# Design review: a nanobody against an ABM domain-containing protein

Target sequence (possibly one domain of the protein): MAITINIYYSGTNGGAREFAKEMIASGIVEAIRAEKGNSRYEYFFPMDDEETVLLIDSWTDQEALDKHHASPMMTRITELREKYDLHMKVERYVSDVTDPLTKDAAFIRK

Starting nanobody (VHH): QVQLQESGGGLVQAGGSLRLSCAASGSLSDDYVMGWYRQAPGKQREFVAISTDDRTRYAGSVKGRFTISRDNAKNTVYLQMNSLEPEDTAVYYCNVIEKFDQYWGQGTQVTVSA

In silico complex, binder last:
Amino acid sequence: MAITINIYYSGTNGGAREFAKEMIASGIVEAIRAEKGNSRYEYFFPMDDEETVLLIDSWTDQEALDKHHASPMMTRITELREKYDLHMKVERYVSDVTDPLTKDAAFIRK
Amino acid sequence: QVQLQESGGGLVQAGGSLRLSCAASGSLSDDYVMGWYRQAPGKQREFVAISTDDRTRYAGSVKGRFTISRDNAKNTVYLQMNSLEPEDTAVYYCNVIEKFDQYWGQGTQVTVSA
């Protein structure tokens, strides 16, 4: 089953946004996107909270996520989290394969 | 500790081809990733291509025209650039990410004339 991890990074003095910029600029984000089974790795800025950055981080299965956690990218990520003194709220979701959004289709603009 | 040697840049007319290479030397961990980025004057550095043991990925603007390949025995990555356009004009940087650190090359200039 596909897994999505939402990570809400909280920092101070703009640290969470600087962390996200450094993740992109260093090449780490594209390296993660090239890992087997990564289907999404994308940062978002909340409209009402400048000290929080959301990461949406999706994997095809638990095996892919486990390999990511063992990869050299996790060492890089951990160092950057410490550099910017970030704290995290983490939410884990699995895909609902029984709901293909058929009920919602009438409300979705294409 | 890790040194990157880039080569293959230059001046070419639109529609032409170039092949970039980047060799990494020094003490690399066993598990590392190599790729290419580029920076045009006045713009932010942007992703071009990356190669891992698992797969390759390309920026949308170069997909179908550029091909990345990797020689793990030589710790070298290549970028074959075909059907070059003036918009491909930039300094191209090699990137290596490994367990202990990440590295950037000095860059090689690619100039595509109309």

The site was largely helical. It covered the target's Ala25 to Ala34, the loop after them around Lys36 and Asn38, and a second helical patch around Pro72, Met73 and Arg76. The nanobody's CDR2 lay near Ala34 and the loop, CDR3 reached from Ser26 to Arg76, and framework residues met Ala25, Ser26, Gly27 and Glu30.

All structures and outcomes here came from a model's prediction of the interface, and none was measured in a laboratory. Each step was compared with the working design, the best up to that point. Replacements are always in the nanobody, numbered sequentially along its chain rather than by an antibody scheme.

## Step 1: D31G

Asp31 in CDR1 rested against the target's Pro72. With glycine there, predicted affinity increased, and the variant became the working design. Gly31 only grazed Pro72, so no new contact explained the gain. Glycine may have allowed a backbone shape that suited the loop, while also removing a charge from beside a nonpolar ring.

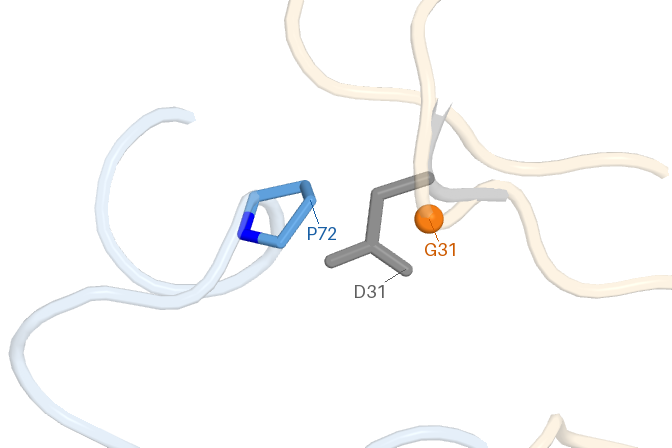
D31G beside the target's Pro72, with the old side chain in gray, the new one in orange and target residues in blue. Throughout, dashed lines are the polar contacts of just the one model drawn; a bond that most other predictions lack is treated as absent in the text.

## Step 2: Q102N

Gln102 in CDR3 lay against the target's Ser26. Predicted binding was stronger with asparagine, and the replacement was kept. Asn102 made a hydrogen bond to the Ser26 backbone, and the nanobody's Lys99 gained a backbone hydrogen bond to the target's Arg76. The shorter side chain probably put its amide at a better distance for bonding.

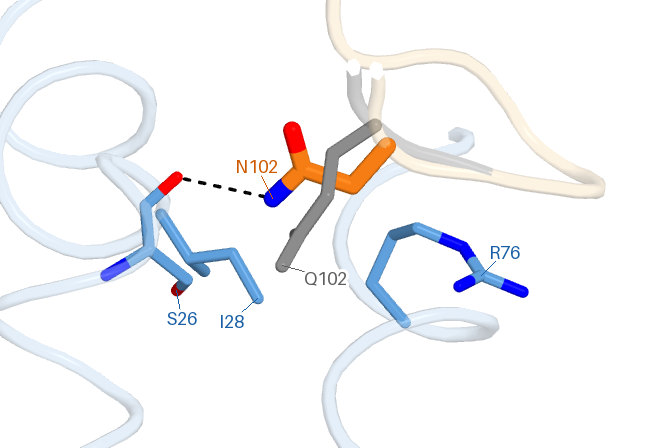
Q102N with the target's Ser26, Ile28 and Arg76.

## Step 3: D30F/R57S/I97L

Asp30 in CDR1 only brushed the target's Pro72. Arg57 in CDR2 formed a salt bridge with Glu30 and leaned on Arg33 and Ala34, while Ile97 in CDR3 nestled against Gly27, Ile28, Met73 and Arg76.

The calculation strongly disfavored the combination, which was dropped. The model could no longer place the nanobody reliably. Losing the salt bridge or reshaping a snug hydrophobic side chain could each have been costly, but the effects could not be separated.

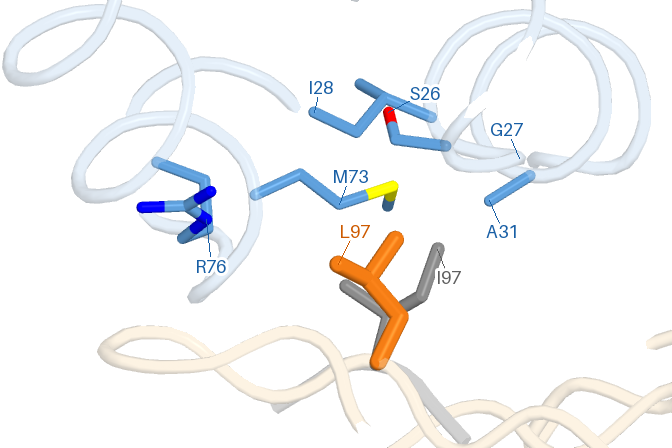
I97L with the target's Ser26, Gly27, Ile28, Ala31, Met73 and Arg76.

## Step 4: T52S/D53E/F100R

In CDR2, Thr52 touched the target's Ala34 and hydrogen-bonded to its backbone, while Asp53 had no stable partner. Phe100 in CDR3 made a backbone hydrogen bond to Arg76.

Predicted affinity decreased, and the set was not kept. Ser52 preserved threonine's contacts, Glu53 just reached Lys67, and Arg100 lay on Thr75 without the bond to Arg76. The nanobody also lost the Asp54 salt bridge to Lys67, Ile97's contact with Arg76 and Lys99's with Thr75. CDR3 may have shifted, though no single replacement could be blamed.

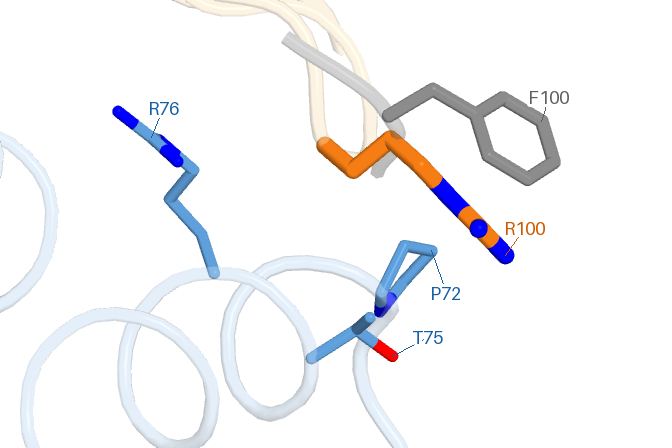
F100R with the target's Pro72, Thr75 and Arg76.

## Step 5: D54N

Asp54 in CDR2 sat against the target's Lys36, hydrogen-bonded to its backbone and formed a salt bridge with Lys67. The asparagine variant was expected to be a much weaker binder and was discarded. No dependable binding mode emerged. Asparagine is nearly the same size as aspartate but neutral, which suggested that negative charge mattered near these lysines.

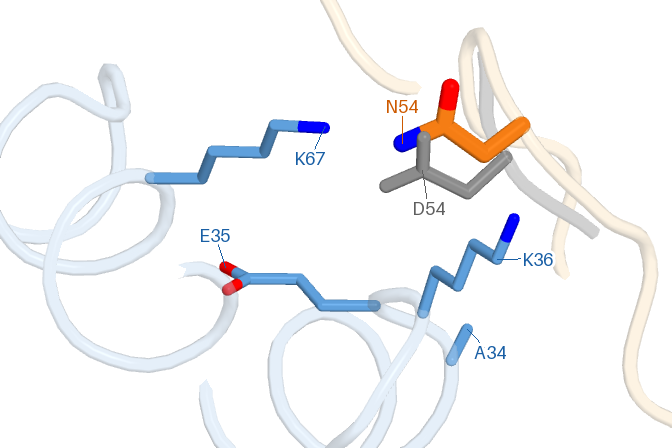
D54N with the target's Ala34, Glu35, Lys36 and Lys67.

## Step 6: R55E

Arg55 in CDR2 touched the target's Ala34 and hydrogen-bonded to the backbone of Arg33, Ala34, Glu35 and Asn38. Reversing its charge left predicted binding about the same, so the working design stayed. Glu55 lay against Lys36 without those bonds, and the nanobody's Asp54 lost its hydrogen bond to Lys36. The contacts did not explain this tolerance, although an acid near a lysine may have offered some compensation.

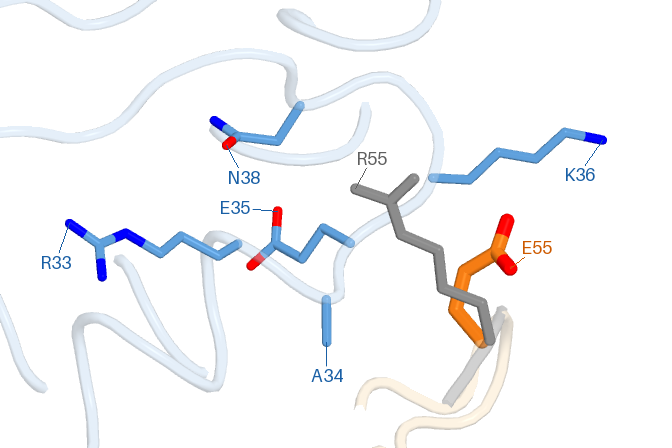
R55E with the target's Arg33 to Lys36 and Asn38.

## Step 7: K99G

Lys99 in CDR3 lay across the target's Pro72 and Thr75 and made a backbone hydrogen bond to Arg76. Glycine was expected to hurt badly and was not adopted. Gly99 retained only a faint contact with Pro72. Elsewhere, the nanobody's Ile97 lost Ile28, and Asp54 lost its bonds to Lys36 and Lys67. The long side chain had probably supplied packing surface and helped steady the loop.

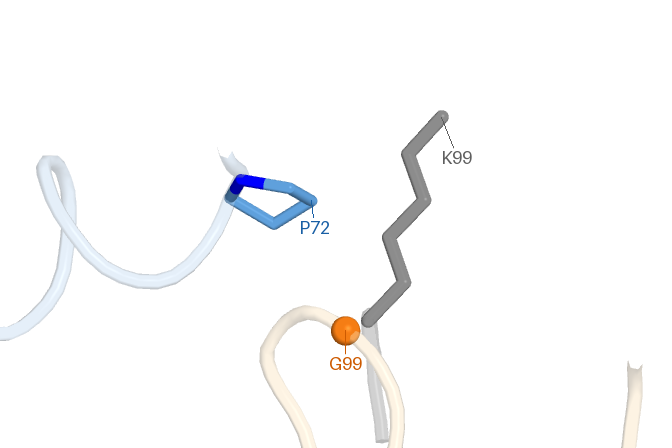
K99G near the target's Pro72, with the old binder laid onto the new pose.

## Step 8: I97D

Ile97 sat among the target's Gly27, Ile28, Met73 and Arg76. With aspartate, predicted affinity decreased sharply, and the isoleucine stayed. The model found no convincing placement for the variant. Burying a carboxylate against a mostly nonpolar patch means stripping away its water, a cost that nearby Arg76 apparently could not repay.

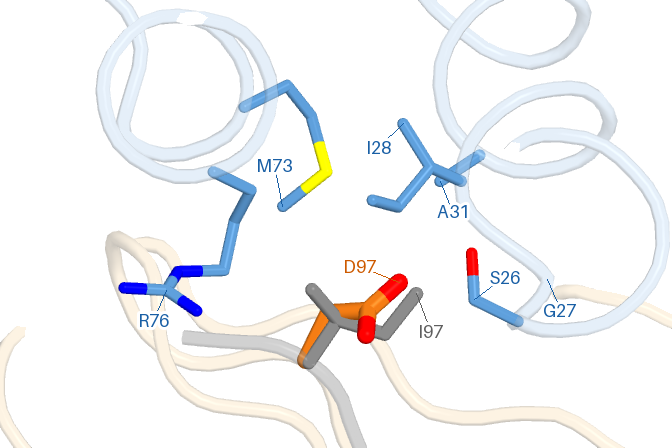
I97D laid onto the earlier design's pose, with the target's Ser26, Gly27, Ile28, Ala31, Met73 and Arg76.

## Step 9: E98I

Glu98 in CDR3 had only marginal contact with the target's Pro72 and Arg76. Predicted binding was much weaker with isoleucine, which was rejected. Ile98 still skimmed Pro72, but its neighbors changed: Ile97 lost Arg76, Lys99 lost Thr75 and its bond to Arg76, and Phe100 came to rest on Thr75. Glutamate may have supported the loop's shape or supplied a useful charge near Arg76.

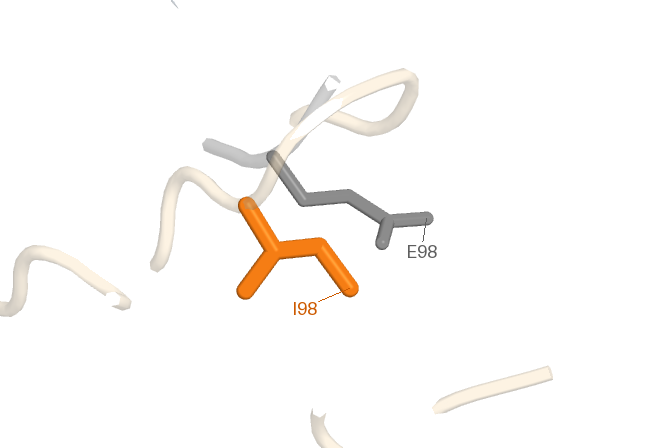
Close-up of E98I, with no target residue near enough to be drawn.

## Step 10: D101E

Asp101 in CDR3 had formed a salt bridge with the target's Arg76 in the starting design, but by now hardly reached it. Glutamate made little difference to predicted affinity and was not carried forward. Glu101 was just as loosely associated with Arg76, so the extra length apparently bought nothing.

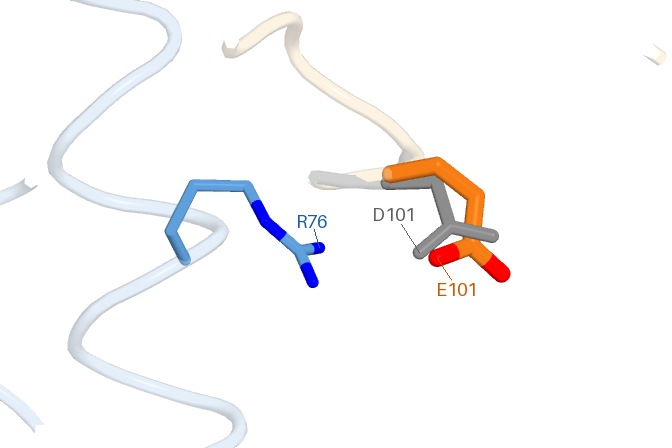
D101E with the target's Arg76.

## Step 11: I50V/N95S/K99F

Ile50 in CDR2 pressed against the target's Glu30 and Ala31. In CDR3, Asn95 lightly touched Ser26 and Gly27, and Lys99 covered Pro72 and Thr75 while bonding to Arg76.

This variant was expected to be a weaker binder and was set aside. Val50 only skimmed the helix, and Ser95 had no consistent contact. Phe99 kept Pro72 and the backbone bond to Arg76, but not Thr75. The nanobody's Val33 gained Met73, while Asn102 lost its bond to Ser26. The smaller side chains may have loosened the fit, though none of the replacements was isolated.

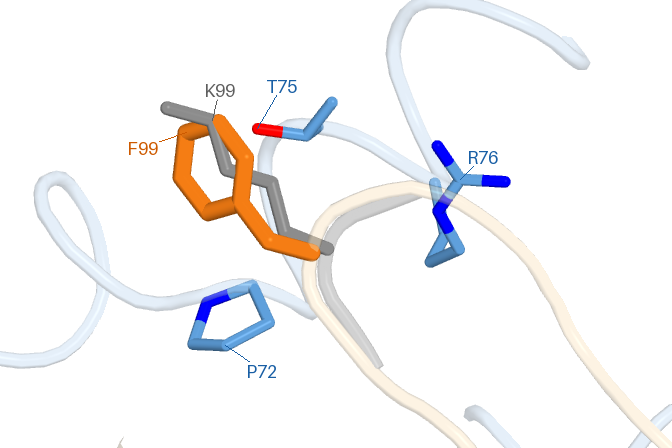
K99F with the target's Pro72, Thr75 and Arg76.

## Step 12: I50H

Ile50 lay on the target's helix at Glu30 and Ala31. Histidine was heavily disfavored by the calculation and was not kept. The nanobody's position on the target became uncertain. A flat, polar ring probably fitted poorly where a branched aliphatic side chain had covered the small Ala31.

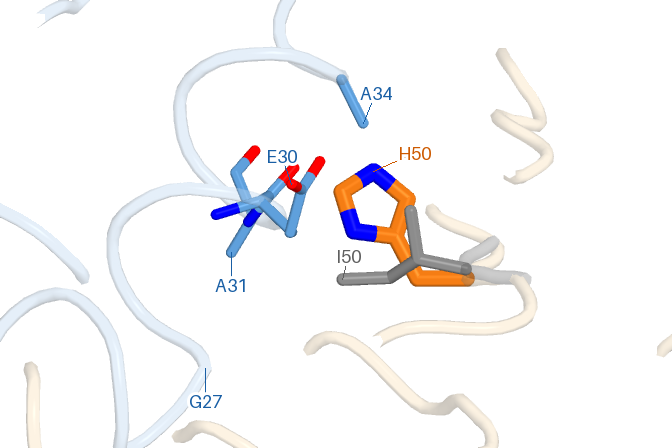
I50H laid onto the earlier design's pose, with the target's Gly27, Glu30, Ala31 and Ala34.

## Step 13: F100G

Phe100's steady contact was a backbone hydrogen bond to the target's Arg76. Predicted affinity fell steeply with glycine, leaving the working design unchanged. Gly100 only brushed Pro72 and Arg76. The nanobody's Ile97 lost Ile28 and Arg76, and Asp54 lost its salt bridge to Lys67. A residue that binds through its backbone can still need a side chain, here perhaps to limit the flexibility of CDR3.

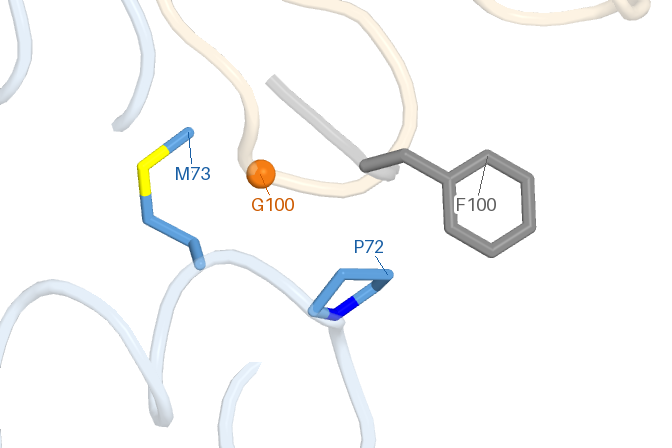
F100G near the target's Pro72 and Met73, with the old binder laid onto the new pose.

## Step 14: E98H

Glu98 sat at the fringe of the target's Pro72 and Arg76. Histidine was expected to hurt substantially and was dropped. His98 found no stable partner, and the nanobody's Phe100 settled against Pro72 and Thr75. Arg45 lost its hydrogen bond to Ala25, Asp54 its salt bridge to Lys67, and Ile97 its contact with Gly27. As with isoleucine, removing the acid seemed to disturb how the loop sat.

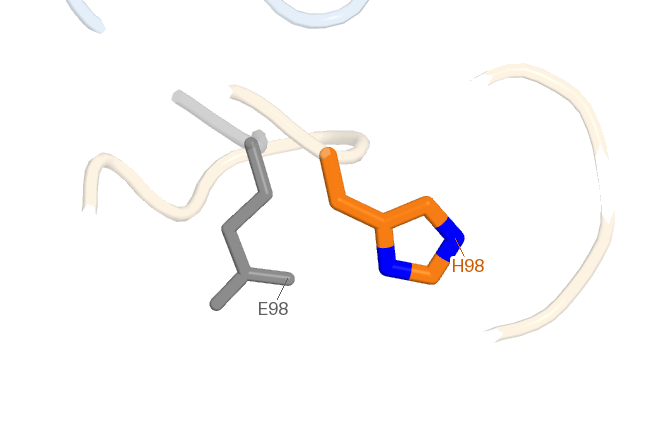
Close-up of E98H, with no target residue within drawing range.

## Step 15: R55Y/N95Q/I97V

Arg55 bonded to the target's backbone around Ala34, Asn95 grazed Ser26 and Gly27, and Ile97 occupied the patch by Ile28 and Met73.

Predicted binding was far weaker, and the combination was discarded. The model settled on no trustworthy arrangement. Every variant that altered Ile97 had fared this way, which made valine a suspect, but the bulky Tyr55 or longer Gln95 could also have been responsible.

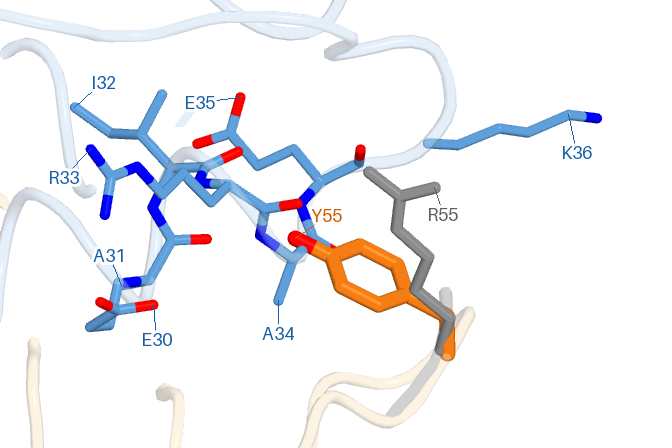
R55Y laid onto the earlier design's pose, with the target's Glu30 to Lys36.

## Step 16: G31A

Gly31 in CDR1 made only glancing contact with the target's Pro72. Adding a methyl group decreased predicted affinity, so glycine remained. Ala31 had no steady contact, while the nanobody's Tyr32 newly touched Glu35 and Ser71 and hydrogen-bonded to Glu35. Those added contacts brought no net benefit. With glycine favored over both aspartate and alanine, backbone freedom or lack of bulk seemed a better explanation than charge alone.

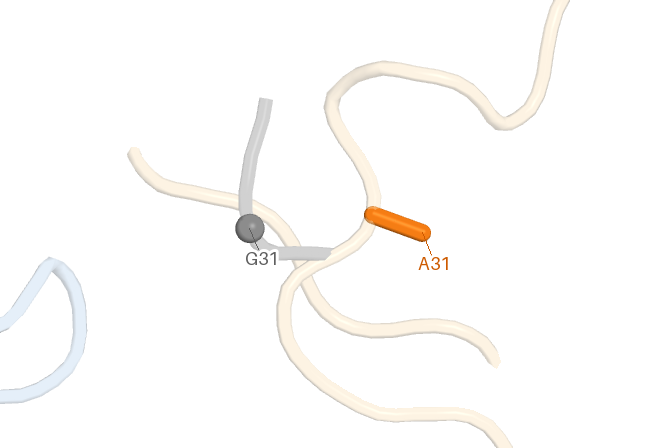
G31A with the old binder laid onto the new pose and no target residue close enough to be drawn.

## Step 17: D30P/D53E/D101G

All three aspartates were peripheral. Asp30 brushed the target's Pro72, Asp53 had no stable partner, and Asp101 brushed Arg76.

The calculation favored this set, which became the working design. The new residues stayed just as peripheral, and the nanobody's Phe100 lost its backbone bond to Arg76, so the contacts did not explain the gain. Proline may have stiffened CDR1, or glycine eased a turn in CDR3, but no replacement could be credited alone.

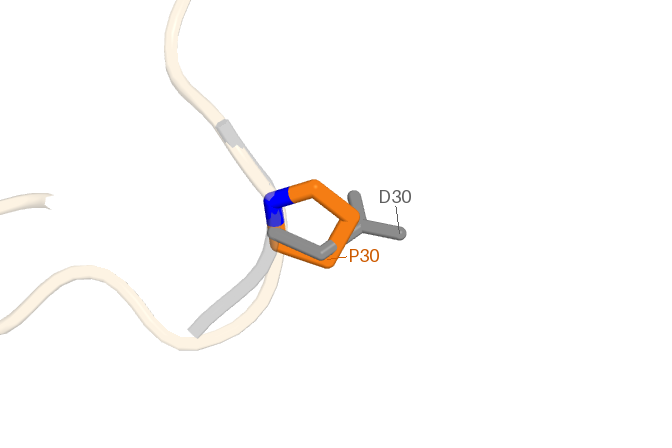
Close-up of D30P, with no target residue near enough to appear.

## Step 18: T52G/E98D/F100K

Thr52 touched and hydrogen-bonded to the target's Ala34. In this working design, Glu98 made a backbone hydrogen bond to Arg76, which Phe100 only grazed.

Predicted binding was essentially unchanged, and the set was not adopted. All three new residues touched the target only lightly. The nanobody's Val33 gained Met73, but Arg57 came close to the like-charged Arg33, Asp54 lost its salt bridge to Lys67, and Arg55 lost its bond to Ala34. Keeping an acid at 98 and a sizable side chain at 100 may have preserved enough of CDR3's shape, although opposing effects could have cancelled.

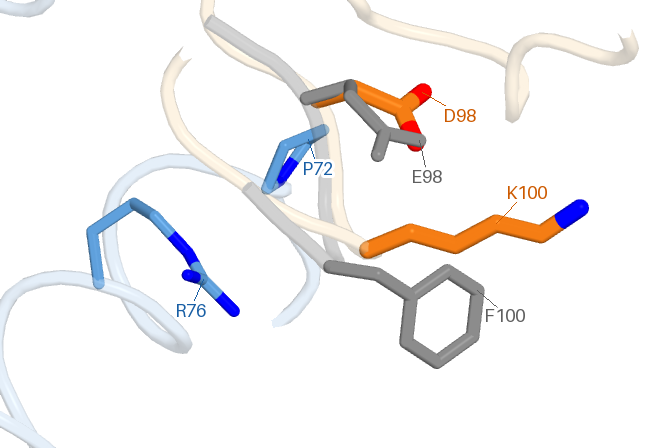
E98D and F100K with the target's Pro72 and Arg76.

## Step 19: D54E

Asp54 lay against the target's Lys36, bonded to its backbone and paired with Lys67. With glutamate, predicted affinity held roughly steady, and aspartate was retained. Glu54 only just reached either lysine. The nanobody's Arg55 gained contact with Lys36 but lost its bonds to Arg33 and Ala34, and Thr52 lost its bond to Ala34. Set beside D54N, this suggested that negative charge mattered more than exact geometry.

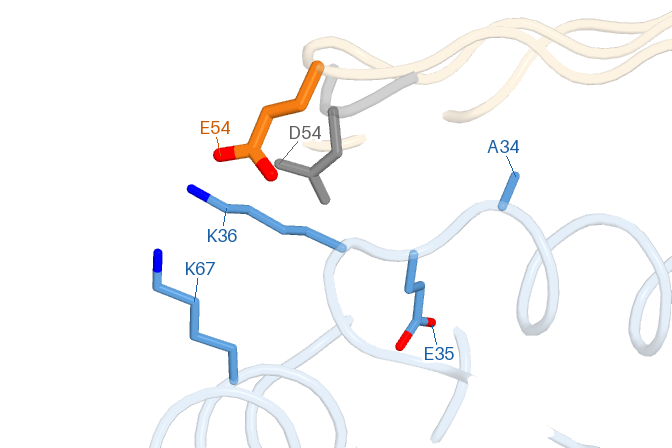
D54E with the target's Ala34, Glu35, Lys36 and Lys67.

## The final design

The best design overall came from step 17: QVQLQESGGGLVQAGGSLRLSCAASGSLSPGYVMGWYRQAPGKQREFVAISTEDRTRYAGSVKGRFTISRDNAKNTVYLQMNSLEPEDTAVYYCNVIEKFGNYWGQGTQVTVSA

It carried D30P/D31G/D53E/D101G/Q102N. Its predicted binding was much stronger than that of the start, and its interface was modelled with confidence.

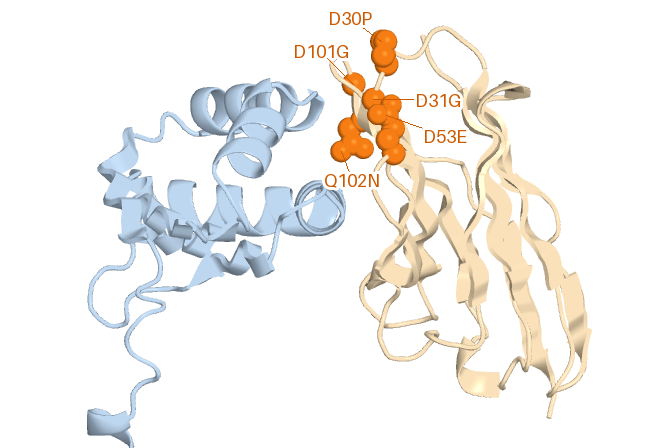
The final complex, with the target in pale blue, the binder in pale orange and the side chains that differ from the start as orange spheres.

## What the target wants

The predictions favored a hydrophobic center: the nanobody's Ile97 against the target's Gly27, Ile28, Met73 and Arg76, and Ile50 against Glu30 and Ala31. Aspartate at 97 and histidine at 50 were strongly disfavored. Even conservative replacements there appeared only in disfavored combinations.

Around that center, the predictions favored an acid at nanobody position 54, near the target's Lys36 and Lys67, and Asn102 bonded to the Ser26 backbone. CDR3 did best with an acid at 98 and substantial side chains at 99 and 100, where glycine was costly. Position 31, in contrast, preferred glycine.

Arg57's salt bridge to the target's Glu30 persisted in the final design, as did contacts from the nanobody's Val33, Tyr37, Arg45, Phe47, Thr52 and Trp104, though none was tested alone. Arg55 tolerated glutamate despite its backbone bonds, and peripheral positions 30, 53 and 101 left room for change. Contacts alone were an imperfect guide, and the predictions argued most clearly against putting polar groups in the center, neutralizing the acids at 54 and 98, or stripping side chains from the tip of CDR3.